# Fitting a nanobody to a polar, acidic surface of a DUF1292 protein

A surface rich in acids and amides is hard to grip, because water already satisfies its polar groups. A binder must replace the hydrogen bonds it displaces while covering what greasy area there is. The DUF1292 domain-containing protein of Ligilactobacillus salivarius posed this problem for a 118-residue nanobody.

Target sequence: MKINFKDEKTEDIYKVGNVIKDECNILYLITTNSDGGYSVIDLSNNQVFGTYKTLEDLIMNIGDEGDKLINVEINEI

Starting nanobody: QVKLEESGGGLVQAGGSLRLSCAASGSTFNIYNTGWFRQAPGKEREFVADIVVGNGNTYYADSVKGRFTIYRDNYKNTVYLQMNSLKPEDTAVYYCNAGIQGVRTRYWGQGTQVTVSS

Here is the predicted structure of the unmutated complex.
């Protein structure tokens, strides 16, 4: 498989408030938590995927070149 | 490392049923979810079903809802895909996969062929 993402910066997309889409179309939300750390929330499965003390630790553990930052909106229906 | 072995594939007539099994071994303690993808010749691999270990939630592709059921063995590290009302378009190699808690690593099985004849 060839991936042509020369202009994407995977490290830059892992920021609080961002929604990340992986190669399997699973959506993750990057958050802070009340204990001063960071969490990755699996929005597709409504579950905490992981918790990290620093954003650097988060990136080291979950960063993947196949991830894409996506723009999302939540609408009241 | 996690090692996954699929079984239960085969040839079946349309309208029939098969049950696939995915047995996980090795360092299985941190498995976050286990699921099934499938790939037909000349097509991209597509999601079929997933079960999350922590809460038991299940998810299905629209194309299989109501016909396929994913469930986990209460005893341990085996996940099943019950496939009912099979159609020729379900013909594919079915791959089990497992995701790991807190990291993006996924492990994949070797695949098992499912062929549905009319």
């Amino acid at each position: 498989m060839k991936i042509n993402f020369k202009d994407e910066k995977t490290e830059d997309i892992y920021k609080v408030g961002n929604v990340i889409k992986d190669e399997c179309n699973i959506l993750y939300l990057i958050t802070t938590n009340s204990d001063g750390g960071y969490s990755v929330i699996d929005l597709s499965n409504n579950q905490v995927f992981g918790t990290y003390k620093t954003l650097e630790d988060l990136i080291m553990n979950i960063g993947d070149e196949g991830d894409k930052l996506i723009n999302v909106e939540i609408n009241e229906i | 490392q996690v090692k996954l072995e699929e079984s239960g594939g085969g040839l079946v007539q349309a309208g029939g049923s098969l049950r696939l099994s995915c047995a996980a071994s090795g360092s299985t303690f941190n498995i976050y979810n286990t699921g099934w993808f499938r790939q037909a010749p000349g097509k991209e691999r597509e999601f079929v079903a997933d079960i999350v270990v922590g809460n038991g939630n299940t998810y299905y592709a629209d194309s299989v809802k109501g016909r396929f059921t994913i469930y986990r063995d209460n005893y341990k590290n085996t996940v099943y895909l019950q496939m009912n009302s099979l159609k020729p378009e379900d013909t594919a190699v079915y791959y089990c996969n497992a995701g790991i808690q807190g990291v993006r690593t996924r492990y994949w099985g070797q695949g098992t062929q499912v062929t549905v004849s009319s």

All structures were computed, and the effect of each swap was judged from the modelled interface, with nothing measured. Residues are numbered sequentially along each chain, without an antibody numbering scheme.

In the starting model, the binder's CDR1 rested Y32 on target Q47 and F49, while CDR2 lay against the target loop holding S44 and N45. CDR3 ran from the strand at target F49 to the region of N61 and I62. Each trial altered the best design so far, called the template.

## Trial 1: N55D

N55D was predicted to weaken binding. Binder N55, in CDR2, had only grazed target N45, N46 and Q47, and the variant could not be placed confidently. Aspartate keeps the shape of asparagine but trades a hydrogen-bond donor for a negative charge, plausibly a poor exchange beside an acidic protein.

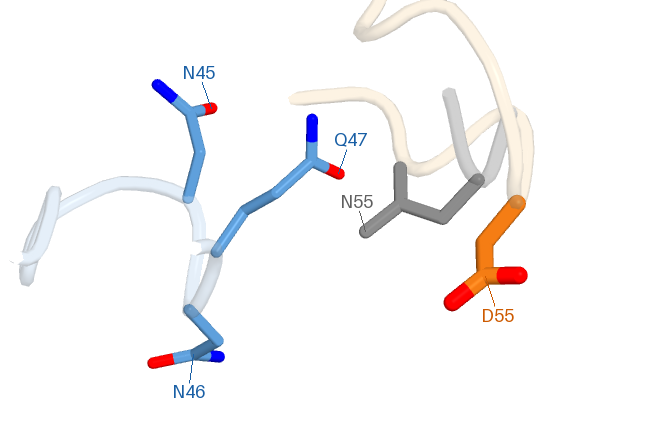
N55D laid onto the template's pose near target N45, N46 and Q47, with the old side chain gray, the new one orange and target residues blue. The close-ups each come from a single predicted structure, whose polar contacts are dashed; the discussion ignores those that don't recur across predictions.

## Trial 2: N57W/R104T

This pair ranked worse, and no reliable pose emerged. Binder N57, in CDR2, had brushed target N45. R104, in CDR3, had bonded backbone to backbone with target N61, leaned on I62 and D64, and formed a salt bridge with D67. The bulky tryptophan or the short, branched threonine could have been responsible.

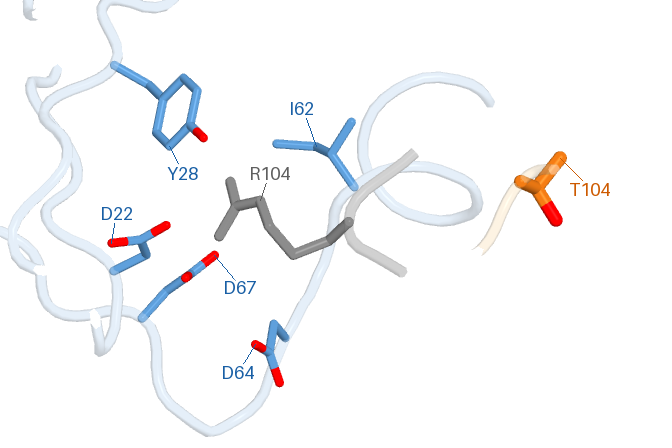
R104T laid onto the template's pose among target D22, Y28, I62, D64 and D67.

## Trial 3: T28I/V52N/I100L

Predicted binding was improved by T28I/V52N/I100L, which became the template. In CDR2, N52 kept the valine's contact with target N45 and added a hydrogen bond to Q47, as an amide can and a hydrocarbon cannot. Position 28 in CDR1 still had no steady contact, and position 100 in CDR3 still only skimmed target F49.

Elsewhere, binder F47 settled on target C24, N57 bonded to N45, and Y59 reached I26. V52N offered the most direct explanation, although it was never tested alone.

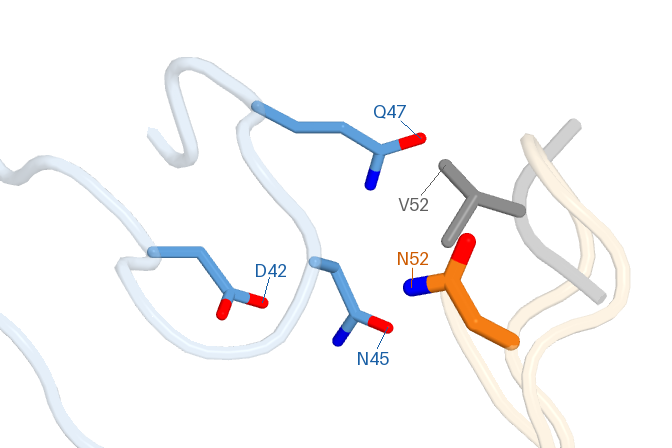
V52N beside target D42, N45 and Q47.

## Trial 4: Y32T/Q101L

Y32T/Q101L was predicted to be very harmful, and the pose became uncertain. Binder Y32 had covered target F49 while hydrogen bonding to D42 and Q47, a span probably beyond threonine. Q101, in CDR3, had bonded to the backbone of target V48 and F49, which a leucine side chain cannot do. Either loss might have sufficed.

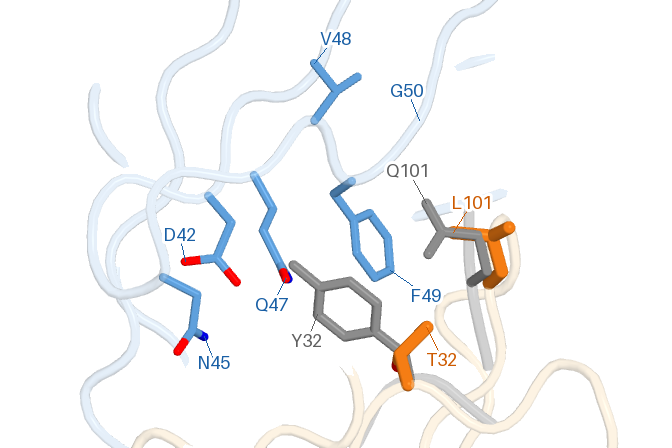
Y32T and Q101L laid onto the template's pose near target D42, N45, Q47, V48, F49 and G50.

## Trial 5: N52Y/G102D/R104Y

These swaps together ranked far worse and yielded no trustworthy complex. Binder N52 gave up the amide that had bonded to target Q47, and R104 the charge that had paired with D64 and D67. G102, in CDR3, had used its backbone to bond with the backbone of target F49 and with target Y52. Such a close approach may leave no room for a side chain, but the blame could not be apportioned.

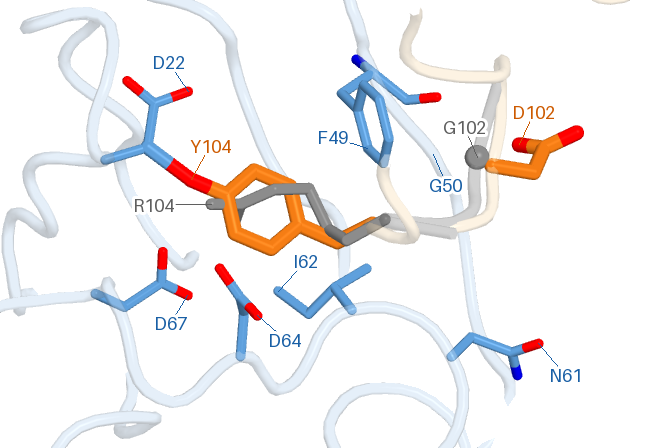
R104Y and G102D with target D22, F49, G50, N61, I62, D64 and D67.

## Trial 6: R104S

On its own, R104S was predicted to strengthen binding, and it was carried forward. The binder lost arginine's salt bridges to target D64 and D67 and its contact with F49. Serine preserved the main-chain bond to N61 and the packing on I62, and its hydroxyl bonded to the backbone of N61 and G63.

The salt bridges were therefore dispensable in the model. Exposed ion pairs often yield little once desolvation and the ordering of a long side chain are paid for, and a short hydroxyl may have been the cheaper anchor.

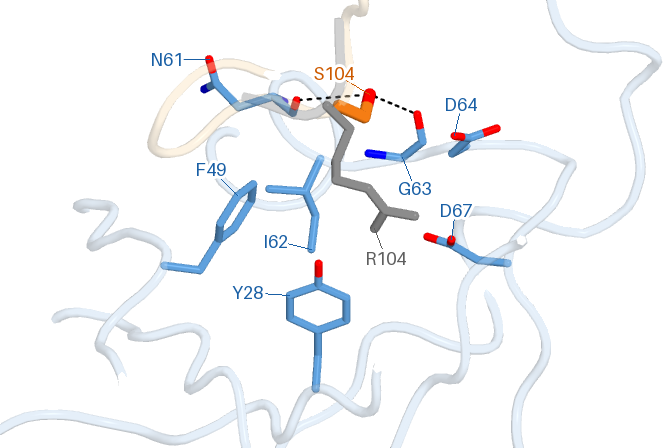
R104S amid target Y28, F49, N61, I62, G63, D64 and D67.

## Trial 7: N55D/Y59E

Predicted binding was sharply reduced by N55D/Y59E, with no dependable pose. In this template, binder N55 bonded to both the side chain and backbone of target N45. Y59, also in CDR2, lay across I26, S44 and N45, bonding to N45 and the S44 backbone. The swaps removed that ring and brought added negative charge to an acidic target. N55D had already ranked worse alone, so the cost of Y59E remained unclear.

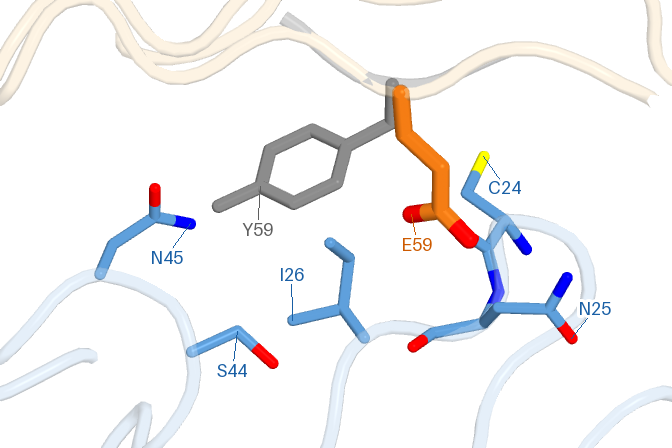
Y59E laid onto the template's pose by target C24, N25, I26, S44 and N45.

## Trial 8: Q101I

The single swap Q101I ranked far worse, leaving the binder without a convincing placement. Glutamine had bonded to the backbone of target V48 and F49. Although those residues have hydrophobic side chains, the binder met their polar main chain, which isoleucine presumably could not satisfy. The same reasoning fitted the leucine of trial 4.

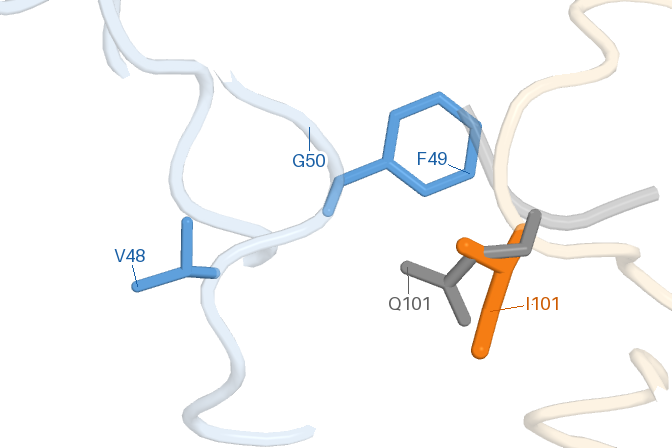
Q101I next to target V48, F49 and G50.

## Trial 9: N52W/S104A

N52W/S104A was predicted to weaken binding greatly. Binder W52 lay on target I26 and N45 but lacked the bond to Q47. A104 held its main-chain bond to N61 and its contact with I62, but had no hydroxyl for the backbone of N61 and G63. The pose shifted, pulling binder F47 off target C24 and N55 off N45. Tryptophan's bulk may have forced the move, though alanine could also have contributed.

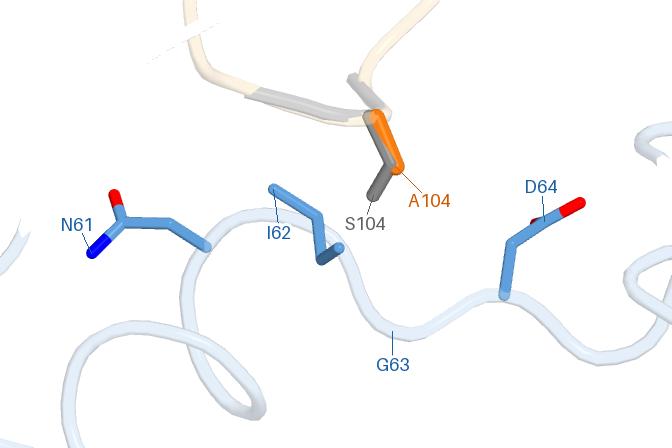
S104A facing target N61, I62, G63 and D64.

## Trial 10: N33S/G99M

N33S/G99M was predicted to be helpful and became the new template. Position 33, in CDR1, made no steady contact before or after. In CDR3, G99 had made none either, whereas methionine packed against target F49. Binder S104 now bonded to the backbone of I62, and V103 eased away from N61. A flexible, nonpolar side chain covering an aromatic ring was the likeliest source of the gain, but an indirect effect of S33 could not be excluded.

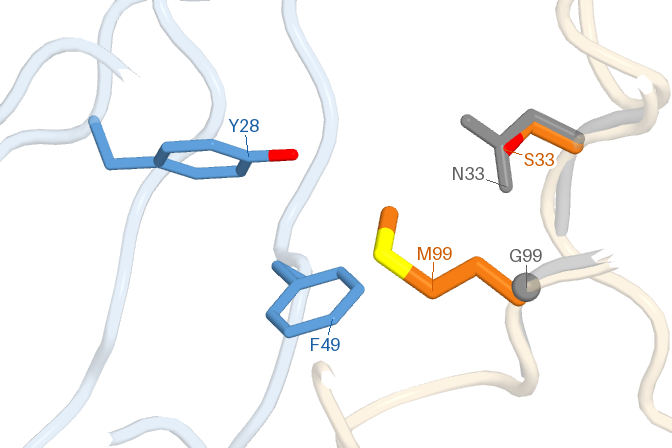
G99M and N33S with target Y28 and F49.

## Trial 11: N57V

N57V ranked worse than the template. Binder N57 had hydrogen bonded to target N45, which valine merely brushed. Losing this amide pairing probably explained the decline, in keeping with the poor showing of the tryptophan variant in trial 2.

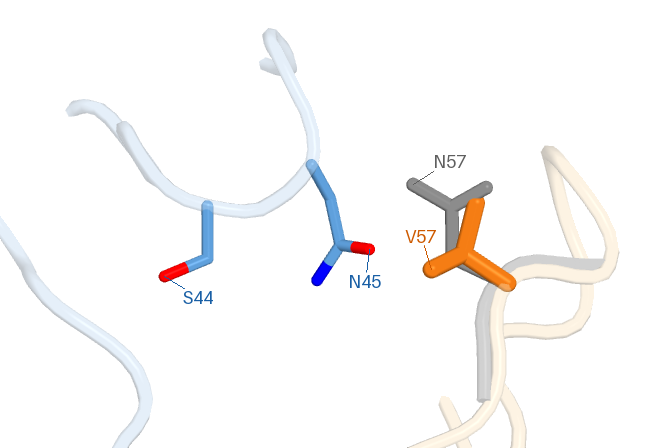
N57V near target S44 and N45.

## Trial 12: Y59L/G102K/R106T

This combination was predicted to be strongly harmful and gave no well-defined pose. Leucine could not reproduce binder Y59's hydrogen bonds to target S44 and N45. Lysine put a long side chain where G102 had hugged the F49 backbone. R106, in CDR3, had only skirted target D22 and C24. Both acid and base at position 102 had now fared badly, consistent with crowding, but always alongside other swaps.

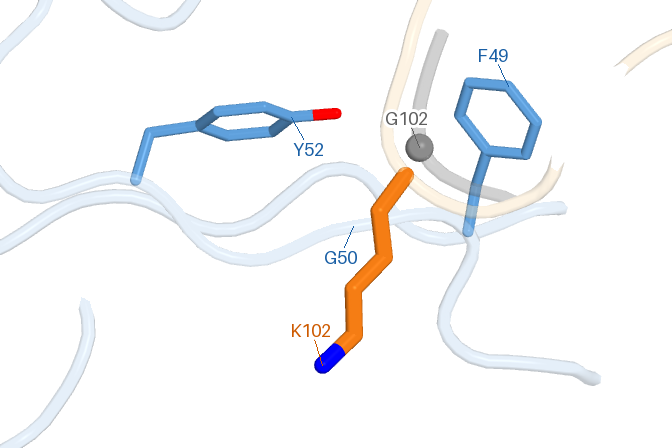
G102K laid onto the template's pose against target F49, G50 and Y52.

## Trial 13: G54L/V103G

Predicted binding fell steeply with G54L/V103G. In CDR2, leucine packed on target Q47, which G54 had scarcely reached. Position 103 remained in light contact with F49 and N61 and now grazed I62, but neighbouring S104 lost its bond and packing to I62. A glycine at 103 may have loosened CDR3, or losing the one at 54 may have strained CDR2.

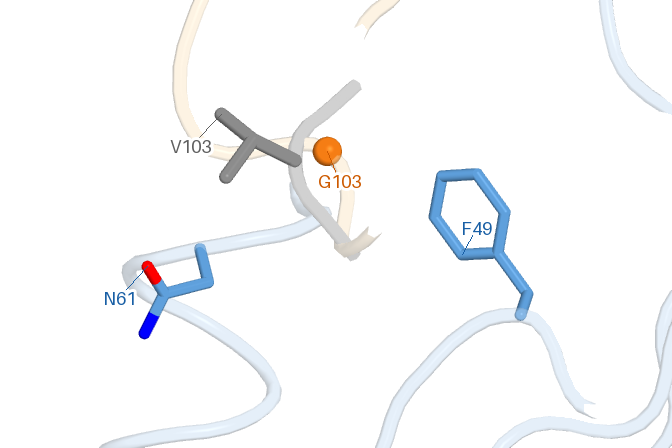
V103G beside target F49 and N61.

## Trial 14: Y32L/G54F

Y32L/G54F ranked far worse, and its placement was unreliable. Binder Y32 had packed on target D42 and F49 and bonded to D42 and Q47. Leucine kept some hydrophobic bulk but lacked the ring and hydroxyl. Phenylalanine also put a large group at position 54, near target Q47, so neither swap could be singled out.

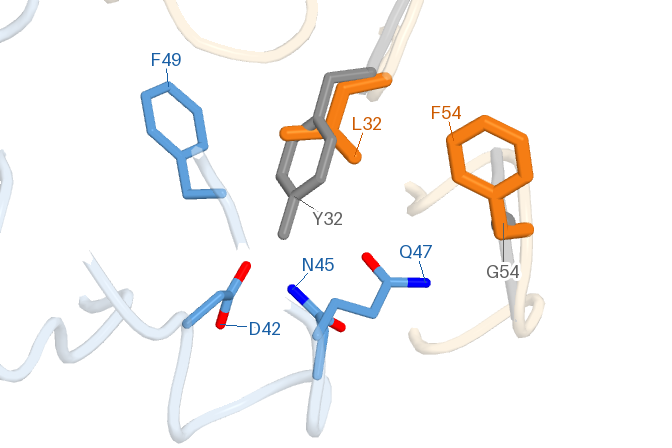
Y32L and G54F around target D42, N45, Q47 and F49.

## Trial 15: G54Q/S104V

A large reduction in binding was predicted for G54Q/S104V. Binder Q54 packed on target Q47, so added contact there again came without an overall gain. V104 retained the main-chain bond to N61 and the packing on I62, but lost serine's bond to the I62 backbone. The missing hydroxyl, valine's branching or the loss of glycine's flexibility could each have mattered.

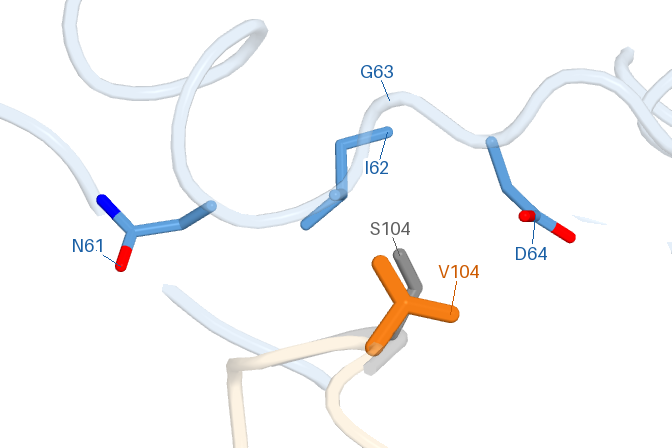
S104V with target N61, I62, G63 and D64.

## Trial 16: R106G

R106G alone was predicted to weaken binding severely, and no credible pose remained. Binder R106 had made only glancing contact with target D22 and C24, so the contacts did not explain the result. Its charge may have attracted the acidic target from a distance, or glycine may have left CDR3 too mobile.

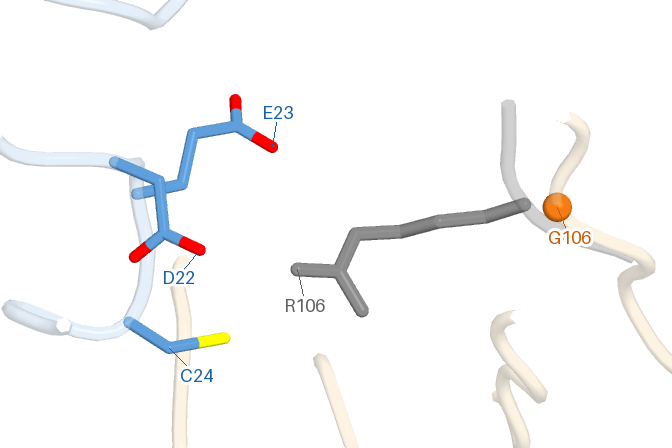
R106G laid onto the template's pose near target D22, E23 and C24.

## What the predictions favor

The best design was the template from trial 10, carrying T28I/N33S/V52N/G99M/I100L/R104S. It ranked far better than the start, and its interface was predicted with confidence.

Final nanobody: QVKLEESGGGLVQAGGSLRLSCAASGSIFNIYSTGWFRQAPGKEREFVADINVGNGNTYYADSVKGRFTIYRDNYKNTVYLQMNSLKPEDTAVYYCNAMLQGVSTRYWGQGTQVTVSS

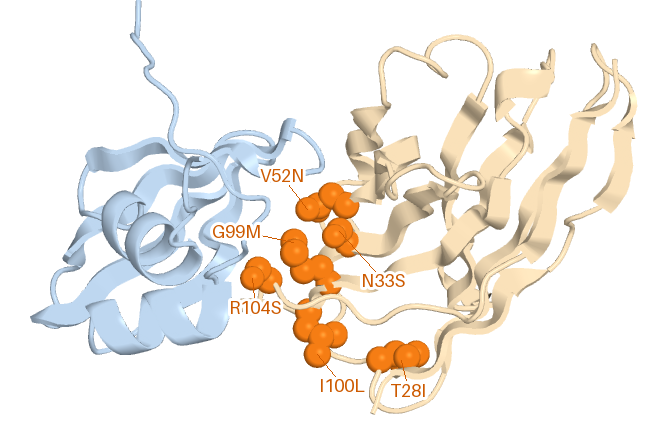
The final complex, with the target pale blue, the binder pale orange and the side chains that differ from the start as orange spheres.

The predictions favored neutral hydrogen-bonding groups around target S44, N45 and Q47, supplied by binder N52, N55, N57 and Y59. Target F49 was covered by binder Y32 and M99, with the tyrosine also bonding to D42 and Q47. Target backbone was engaged by Q101 and G102 along the strand, and by a small hydroxyl, S104, at N61 and I62. At the edge, binder F37, F47 and D50 packed around target C24, and binder R45 paired with E23, although these binder positions were never varied.

The single swaps argued against an acid at binder position 55, a branched hydrocarbon at 57 or 101, and glycine in place of R106. Combined swaps suggested, less firmly, keeping the tyrosines at 32 and 59 and the glycines at 54 and 102, and avoiding large rings at 52. Overall, the modelled site preferred a binder that covered F49 and offered its amides and exposed backbone well-sized polar partners.